# Design review: an antibody Fv against ribosomal protein uS17

The target is small ribosomal subunit protein uS17 from the Microgenomates group.

Target sequence: MKRSQSMNKKEKGIVGEVVSTKGTKTVIIEVTRLYRHPLYKKQIRRTGRLAVHNESMELVVGDKIMVVATRPLSRTKHYKVSKKLI

Starting Fv, with heavy (HC) and light (LC) chains each numbered sequentially: VH: QVELVQSGAEVKKPGESLKISCKGSGYTFTDYLIGWVRQAPGKGLEWMGIINPKNGSTRYSPSFQGQVTISADKSISTAYLQWSSLKASDTAMYYCARFIISAGEETADYWGQGTLVTVSS VL: DIALTQPASVSGSPGQSITISCTGTSSDVDGFDYVSWYQQHPGKAPKLMIYEVSKRPSGVSNRFSGSKSGNTASLTISGLQAEDEADYYCSSDDDRTDDLVFGGGTKLTVL

Co-folded model of the target and the binder:
């Protein structure tokens, strides 16, 4: 655990796509994960939604953003917007 | 099957305009990015820029900012690369590619066949 | 911006293992975290061989492996075959701008 974290410095955040900007200082992103199933050895696509704190960045639905961990701001809001990627 | 099909080869003179195309099929076009890569004859690959077809946002390499325009028409799953005034130095093979961003890294997982652009007097 | 330096050429005989290096150079940036590798045969589009340093896409032979130590990434091809003769490019994002950068390319010759 400790050694793998120190080797991958760019893994500070999660990449997702904005799917809702309706909340005050909250955006909802969709995160798609690909992982190799340990028994079947093939890639599996998983998609989930995450509520993310957006202090002041101007975002629209469809934006690709990076979010980073932050202290809990609510029951479900443990991430904040770091930057807009495209 | 994911496929990117580019428009055919072009022979142009300096000063002419040009718009080449890249049509994606076999996937949801707006879920992925499209990037353009130049390869001059006998030379290496050069990233030119990228577009998010869902929102129309672009990012350009500093070497190509202001030199080309990248656009997309998501209703026909097509991305474009265009010049307003070609130069002889624009002679190259131009690839489109589908890009994903994972952990902040841009990776081109599927490539078009390339469009050869020749600009000569 | 980050520059990615590759040797201009490498060669090997069938059955050997060879390694192609990709060294990130930047004045102030420690952003060479992830590397992808592409194979390009003459007259063909590039093909993704390795992403995220060491991951292989589906359909890429396990003879191709990637690794990284410090600012140098390596593509290793074991059991070299004639069809491996191609140009190989590394790529990485510039950490400051997120622009993609390709290395200059390495021509692999199979003797």
């Amino acid at each position: 655990m400790k050694r793998s974290q120190s080797m991958n410095k760019k893994e500070k955040g999660i990449v997702g796509e904005v799917v809702s900007t309706k909340g005050t200082k909250t955006v909802i992103i969709e995160v798609t994960r690909l992982y190799r199933h340990p028994l079947y050895k093939k890639q599996i696509r998983r998609t989930g939604r995450l509520a993310v704190h957006n202090e002041s960045m101007e975002l629209v639905v469809g934006d690709k953003i990076m979010v980073v961990a932050t202290r809990p701001l609510s029951r479900t809001k443990h991430y904040k917007v770091s930057k807009k990627l495209i | 099957q994911v496929e990117l099909v580019q428009s055919g080869a072009e022979v142009k003179k300096p000063g002419e305009s040009l718009k080449i195309s890249c049509k994606g099929s076999g996937y949801t076009f707006t879920d992925y990015l499209i990037g353009w890569v130049r390869q001059a004859p006998g030379k290496g690959l050069e990233w030119m820029g990228i577009i998010n077809p869902k929102n129309g946002s672009t990012r350009y390499s500093p070497s190509f900012q202001g030199q080309v325009t990248i656009s997309a028409d998501k209703s026909i799953s097509t991305a474009y690369l265009q010049w307003s005034s070609l130069k002889a130095s624009d002679t190259a093979m131009y690839y489109c590619a589908r890009f994903i961003i994972s952990a902040g890294e841009e990776t081109a997982d599927y490539w078009g066949q390339g469009t050869l652009v020749t600009v000569s007097s | 911006d980050i520059a990615l330096t590759q040797p201009a050429s490498v060669s090997g005989s069938p059955g050997q293992s060879i390694t192609i290096s990709c060294t990130g150079t930047s004045s102030d940036v420690d952003g060479f975290d992830y590397v992808s590798w592409y194979q390009q045969h003459p007259g063909k589009a590039p093909k993704l061989m390795i992403y995220e340093v060491s991951k292989r896409p589906s359909g890429v032979s396990n003879r191709f492996s990637g690794s990284k130590s410090g600012n140098t990434a390596s593509l290793t091809i074991s059991g070299l075959q004639a069809e491996d003769e191609a140009d190989y490019y590394c790529s990485s994002d510039d950490d400051r701008t997120d622009d993609l950068v390709f290395g200059g390319g390495t021509k692999l010759t199979v003797l």

Every structure here is computed, and every binding outcome is inferred from those models, not measured.

Trial 1. With HC Asn52 to Leu and LC Asp95 to Asn, interaction with the target is predicted to be strongly disfavoured. In the parent, here the starting Fv, HC Asn52 hydrogen-bonds to the backbone of target Gly62 and Ile86, and LC Asp95 forms a salt bridge with target Lys10. Leucine lacks the amide and asparagine the charge, so either loss could explain why the variant has no reliable pose.

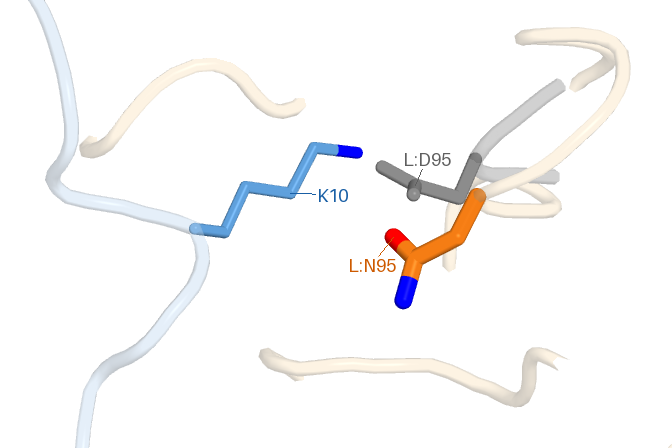
LC Asp95 to Asn near target Lys10, overlaid on the parent's pose, with the old side chain gray, the new one orange and the target blue. Throughout, dashed lines are the polar contacts of just the one model drawn; the text goes by what most predictions agree on, which may be fewer bonds.

Trial 2. Introducing HC Ser57 to Ile and HC Ile101 to Leu is expected to lower binding sharply. The parent's HC Ser57 rests against target Ile86, and HC Ile101 against target Val15 and Leu85. The variant cannot be placed with confidence. Added bulk or altered branching may spoil the fit around the target's C-terminus.

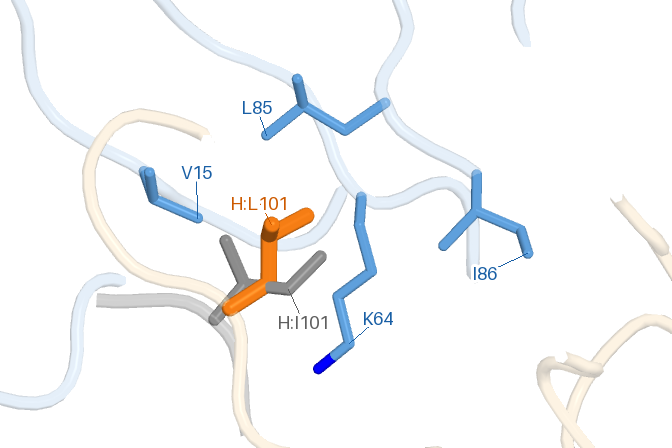
HC Ile101 to Leu on the parent's pose, with target Val15, Lys64, Leu85 and Ile86.

Trial 3. Bottom line on HC Arg59 to Tyr with LC Asp33 to Lys: much poorer predicted binding. HC Arg59 donates a hydrogen bond to the backbone of target Leu85, while LC Asp33 only grazes target Lys10. No dependable pose emerges, perhaps because that bond is lost or because the new lysine faces a basic loop.

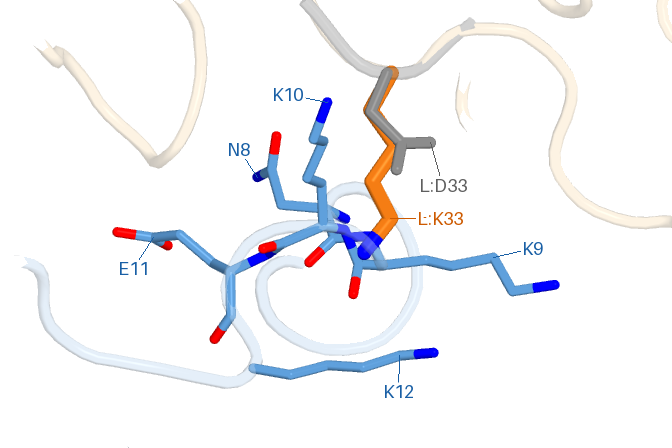
LC Asp33 to Lys on the parent's pose, beside target Asn8 through Lys12.

Trial 4. With LC Asp30 to Gln and LC Asp93 to Glu, the modelled interaction is essentially unaffected. The pose shifts, but neither position holds a consistent target contact before or after mutation. The parent is kept.

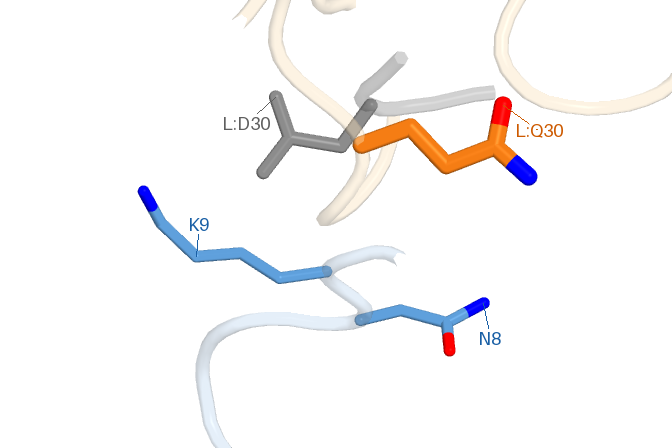
LC Asp30 to Gln, with target Asn8 and Lys9.

Trial 5. Introducing HC Lys54 to Ala, LC Asp33 to Ser and LC Tyr34 to Phe is predicted to weaken binding greatly. Alanine cannot keep the salt bridge from HC Lys54 to target Glu17, and both LC mutations remove polar groups near target Lys10. The variant's pose is uncertain, and the three effects cannot be separated.

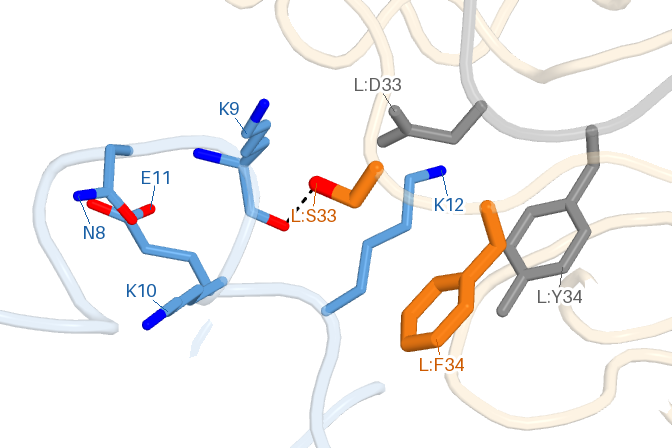
LC Asp33 to Ser and LC Tyr34 to Phe, beside target Asn8 through Lys12.

Trial 6. Bottom line on HC Ile51 to His, HC Ser102 to Met and LC Ser58 to Asp: improved predicted binding. Neither serine engages the target steadily. In a shifted pose, HC Met102 lies against target Arg33 and Leu34. LC Asp58 forms a salt bridge with target Arg36, contacts target Lys42 and Gln43, and hydrogen-bonds to the latter's backbone. HC residue 51 only brushes target Ile86 in either form, so the other two are likelier contributors. This variant becomes the parent.

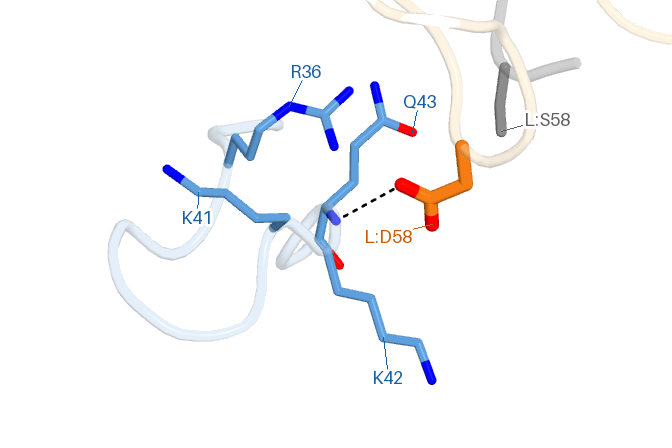
LC Ser58 to Asp, with target Arg36, Lys41, Lys42 and Gln43.

Trial 7. With HC Met102 to Asp and LC Tyr51 to Lys, interaction is predicted to stay about the same. The methionine's packing on target Arg33 and Leu34 disappears, as does the framework tyrosine's hydrogen bond to target Gln43. The contacts do not explain this tolerance. The parent stays.

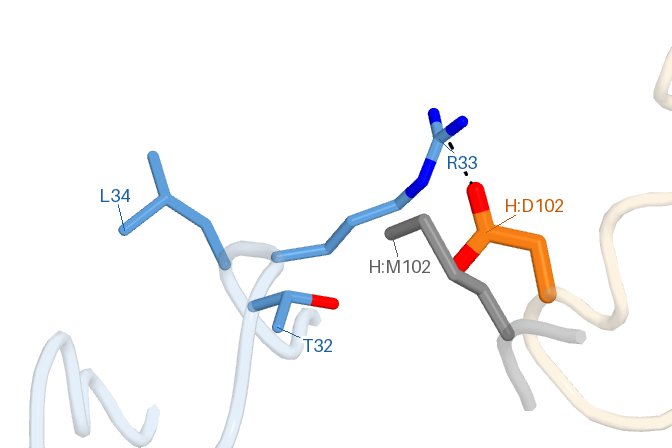
HC Met102 to Asp, with target Thr32, Arg33 and Leu34.

Trial 8. Introducing HC Asn52 to His and LC Lys55 to Val lowers computed binding substantially. Histidine keeps the hydrogen bond to the backbone of target Gly62 and touches target Lys64 and Ile86, but loses the bond to the Ile86 backbone. LC residue 55 has no stable contact either way, which suggests that asparagine's ability to bridge two backbone sites matters.

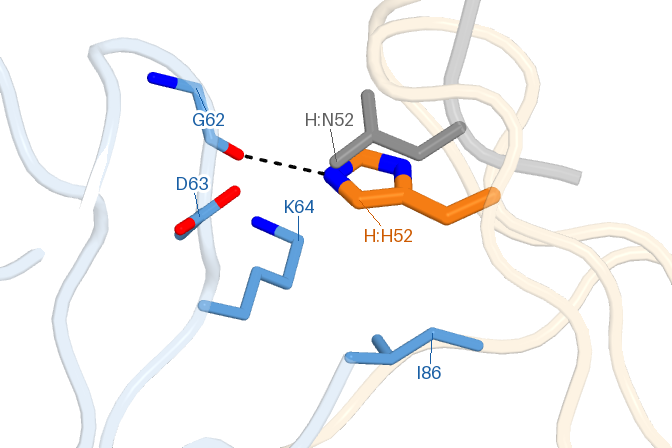
HC Asn52 to His, with target Gly62, Asp63, Lys64 and Ile86.

Trial 9. Bottom line on HC Asn52 to Pro with HC Arg59 to Tyr: far poorer modelled binding. Both mutations replace side chains that hydrogen-bond to the target backbone, and proline may also distort CDR-H2. There is no trustworthy pose to show which matters more.

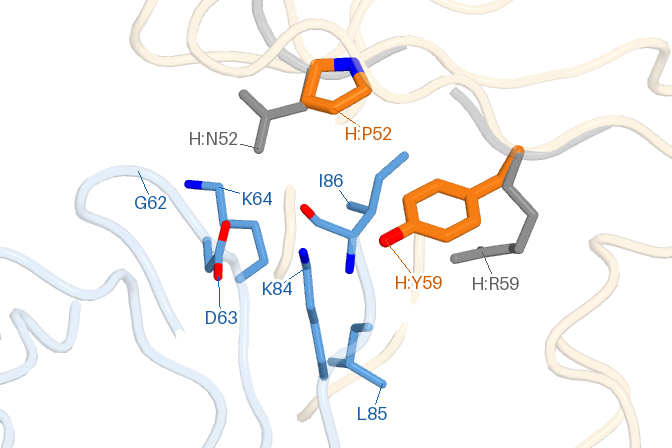
HC Asn52 to Pro and HC Arg59 to Tyr on the parent's pose, with target Gly62 through Lys64 and Lys84 through Ile86.

Trial 10. With HC Tyr32 to Asp and LC Asp33 to Ser, interaction is predicted to be favoured. Where tyrosine has no lasting contact, HC Asp32 forms a salt bridge with target Arg45. HC Arg98 now also lies near that arginine, a repulsion the aspartate may offset. LC Ser33 just reaches target Lys12, so the salt bridge is the more plausible cause. Both mutations are carried forward.

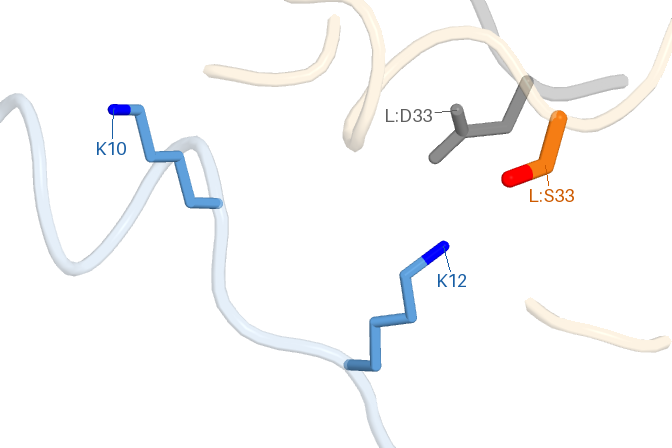
LC Asp33 to Ser, with target Lys10 and Lys12.

Trial 11. Introducing the reversions HC His51 to Ile and HC Met102 to Ser is expected to lower binding greatly. Packing on target Thr32, Arg33 and Leu34 is lost. HC Asn52 and Asn55 also lose their bonds to the backbone of target Ile86, and HC Asn55 stops packing against target Gly62. Since trial 7 tolerates losing the methionine, HC His51 may help position CDR-H2, although no variant isolates it.

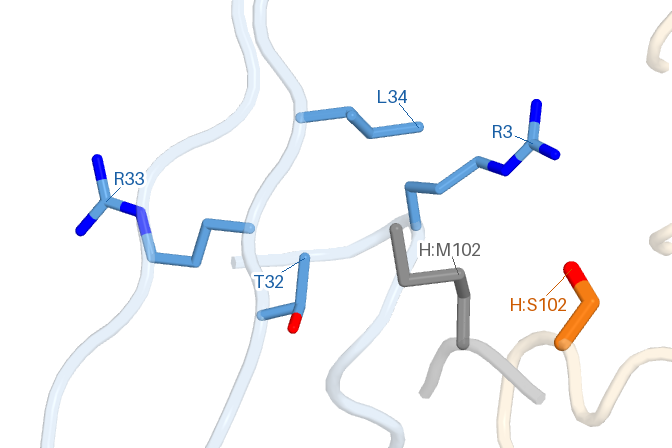
HC Met102 to Ser, with target Arg3, Thr32, Arg33 and Leu34.

Trial 12. Bottom line on HC Asn52 to Asp with HC Arg59 to Ser: much weaker predicted binding. Aspartate keeps asparagine's shape but lacks its hydrogen-bond donor, and serine is probably too short to reach the backbone of target Leu85. Either could account for the lack of a settled pose.

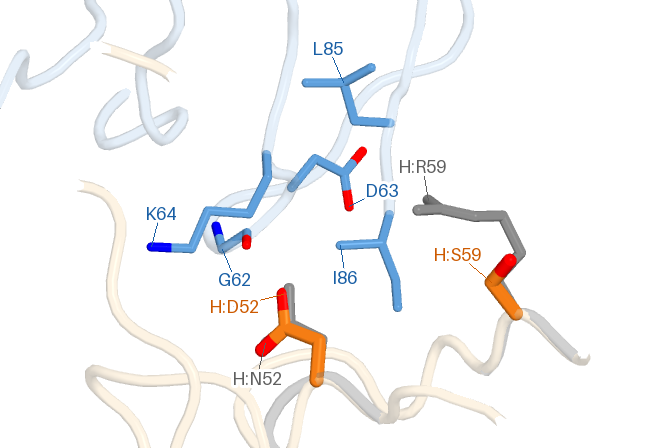
HC Asn52 to Asp and HC Arg59 to Ser on the parent's pose, with target Gly62 through Lys64, Leu85 and Ile86.

Trial 13. With HC Ile100 to Met and LC Phe32 to Leu, the computed interaction is more favourable. Isoleucine only skims target Arg45, whereas HC Met100 packs against both target Leu34 and Arg45, plausibly because its unbranched chain reaches farther. LC Leu32 gains a marginal contact with target Lys10. Both mutations join the parent.

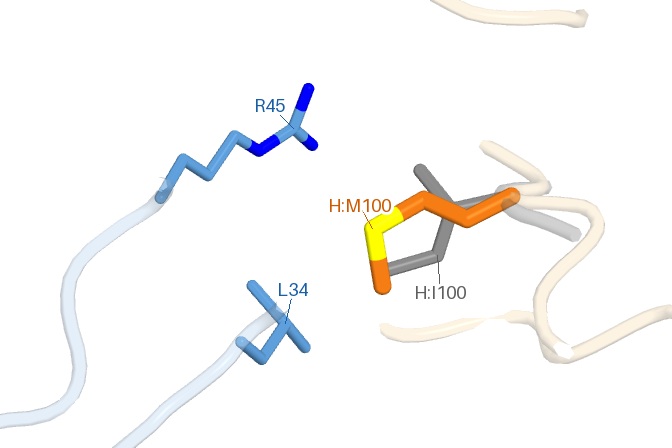
HC Ile100 to Met, with target Leu34 and Arg45.

Trial 14. Introducing HC Asp32 to Gln and HC Arg59 to Trp is predicted to reduce binding steeply. Glutamine removes the charge paired with target Arg45, and tryptophan puts a bulky ring where arginine bonds to the backbone of target Leu85. Both may contribute, but the variant's placement is too uncertain to tell.

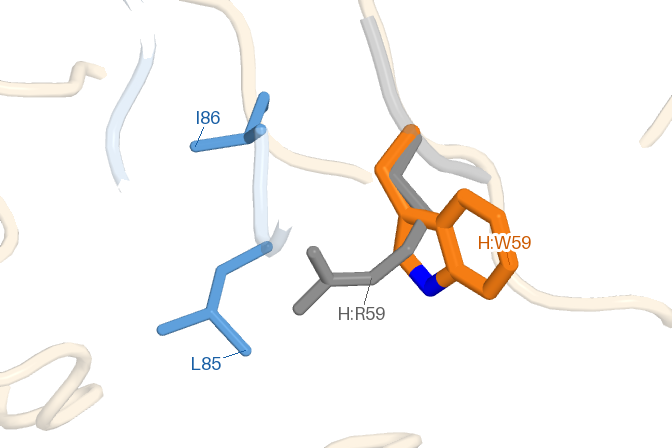
HC Arg59 to Trp on the parent's pose, with target Leu85 and Ile86.

Trial 15. Bottom line on HC Asn52 to Met, HC Ser57 to Tyr and LC Asp58 to Gln: far poorer expected binding. No convincing pose is found. Methionine cannot make asparagine's hydrogen bonds, tyrosine may crowd target Ile86, and glutamine cannot form the salt bridge with target Arg36, so two separate patches are probably disturbed.

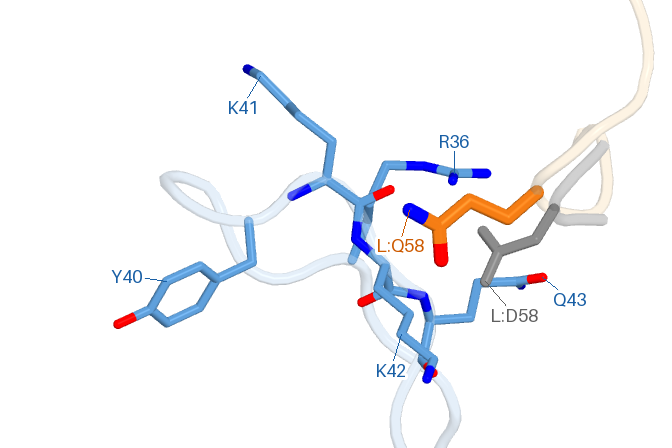
LC Asp58 to Gln on the parent's pose, with target Arg36 and Tyr40 through Gln43.

Trial 16. With HC Lys54 to Arg and HC Ile101 to Tyr, predicted interaction is largely unaffected. Arginine retains the salt bridge to target Glu17, and tyrosine still covers target Val15 and Leu85, so each appears to fill its predecessor's role. HC Glu105 gains a salt bridge with target Lys12, without clear net benefit. The parent is retained.

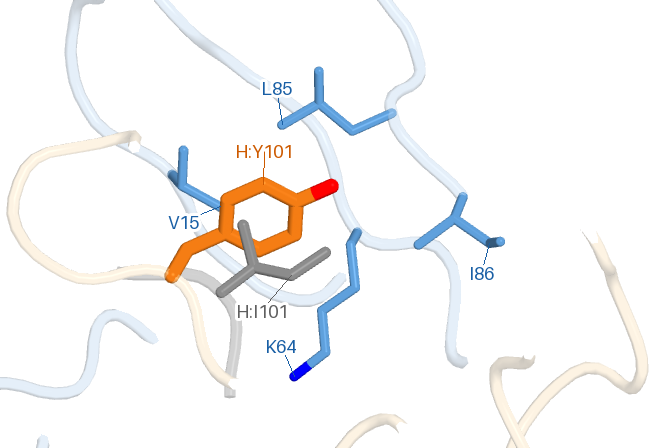
HC Ile101 to Tyr, with target Val15, Lys64, Leu85 and Ile86.

Trial 17. Introducing HC Lys54 to Gln and LC Asp28 to Trp lowers modelled binding. Glutamine still touches target Gly62 but loses the salt bridge to target Glu17, while tryptophan gives up the one to target Lys10. Packing of HC Met100 on target Arg45 and two LC backbone bonds to target Arg36 and Gln43 also go. A new bond from the HC Asp31 backbone to target Lys64 apparently cannot compensate.

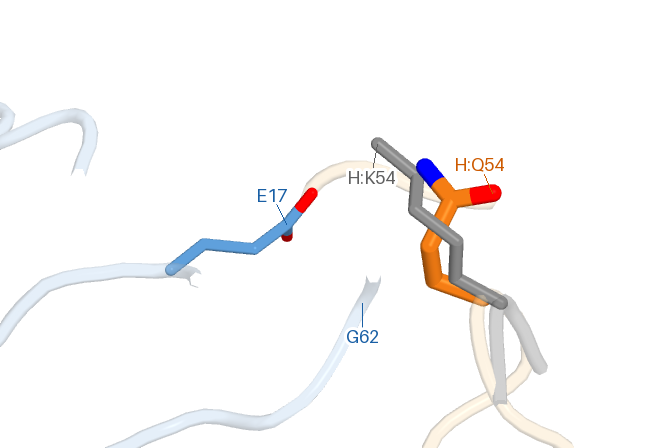
HC Lys54 to Gln, with target Glu17 and Gly62.

Trial 18. Bottom line on HC Asn55 to Phe with LC Asp58 to Asn: much poorer computed binding. Phenylalanine lies against target Val61 and Gly62 but forfeits hydrogen bonds to target Asp63 and the Ile86 backbone. Nearby, HC Asn52 loses its hold on target Ile86, and HC Lys54 its packing on target Glu17. LC Asn58 still contacts target Lys42 and Gln43 but lacks the salt bridge to target Arg36. Packing seems a poor substitute for these polar interactions.

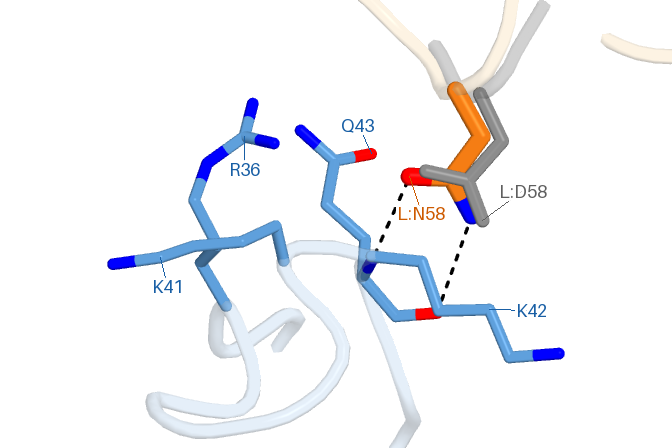
LC Asp58 to Asn, with target Arg36, Lys41, Lys42 and Gln43.

The best design is the trial 13 variant, which has a confidently modelled interface and far better predicted binding than the start. It carries HC Tyr32 to Asp, Ile51 to His, Ile100 to Met and Ser102 to Met, with LC Phe32 to Leu, Asp33 to Ser and Ser58 to Asp.

Final sequence: VH: QVELVQSGAEVKKPGESLKISCKGSGYTFTDDLIGWVRQAPGKGLEWMGIHNPKNGSTRYSPSFQGQVTISADKSISTAYLQWSSLKASDTAMYYCARFMIMAGEETADYWGQGTLVTVSS VL: DIALTQPASVSGSPGQSITISCTGTSSDVDGLSYVSWYQQHPGKAPKLMIYEVSKRPDGVSNRFSGSKSGNTASLTISGLQAEDEADYYCSSDDDRTDDLVFGGGTKLTVL

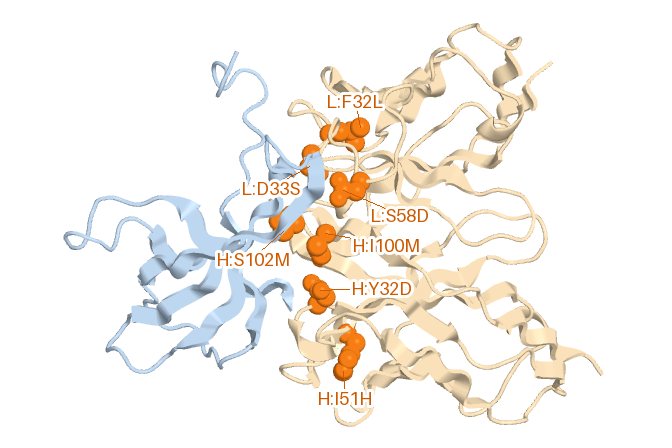
The final complex, with the target pale blue, the Fv pale orange and side chains that differ from the start as orange spheres.

The predictions favour a CDR-H2 that hydrogen-bonds to the target's C-terminus and Gly62 region through HC Asn52, Asn55 and Arg59, while HC Leu33, Ile50 and Ser57 surround target Ile86. In CDR-H3 they favour hydrophobic packing, with HC Met100 and Met102 on target Leu34, and isoleucine or tyrosine at HC 101 on target Val15 and Leu85.

Around this core, the models prefer acids facing the target's basic residues: HC Asp32 for Arg45, LC Asp58 for Arg36, LC Asp28 and Asp95 for the Lys10 loop, and LC Asp98 for Lys83. Target Glu17 calls for lysine or arginine at HC 54.

Because mutations are always tested in combination, individual roles remain inferences. The predictions argue against reverting HC His51 and Met102 together, enlarging HC Ser57, neutralising the salt bridges, or trading CDR-H2 hydrogen bonds for hydrophobic bulk.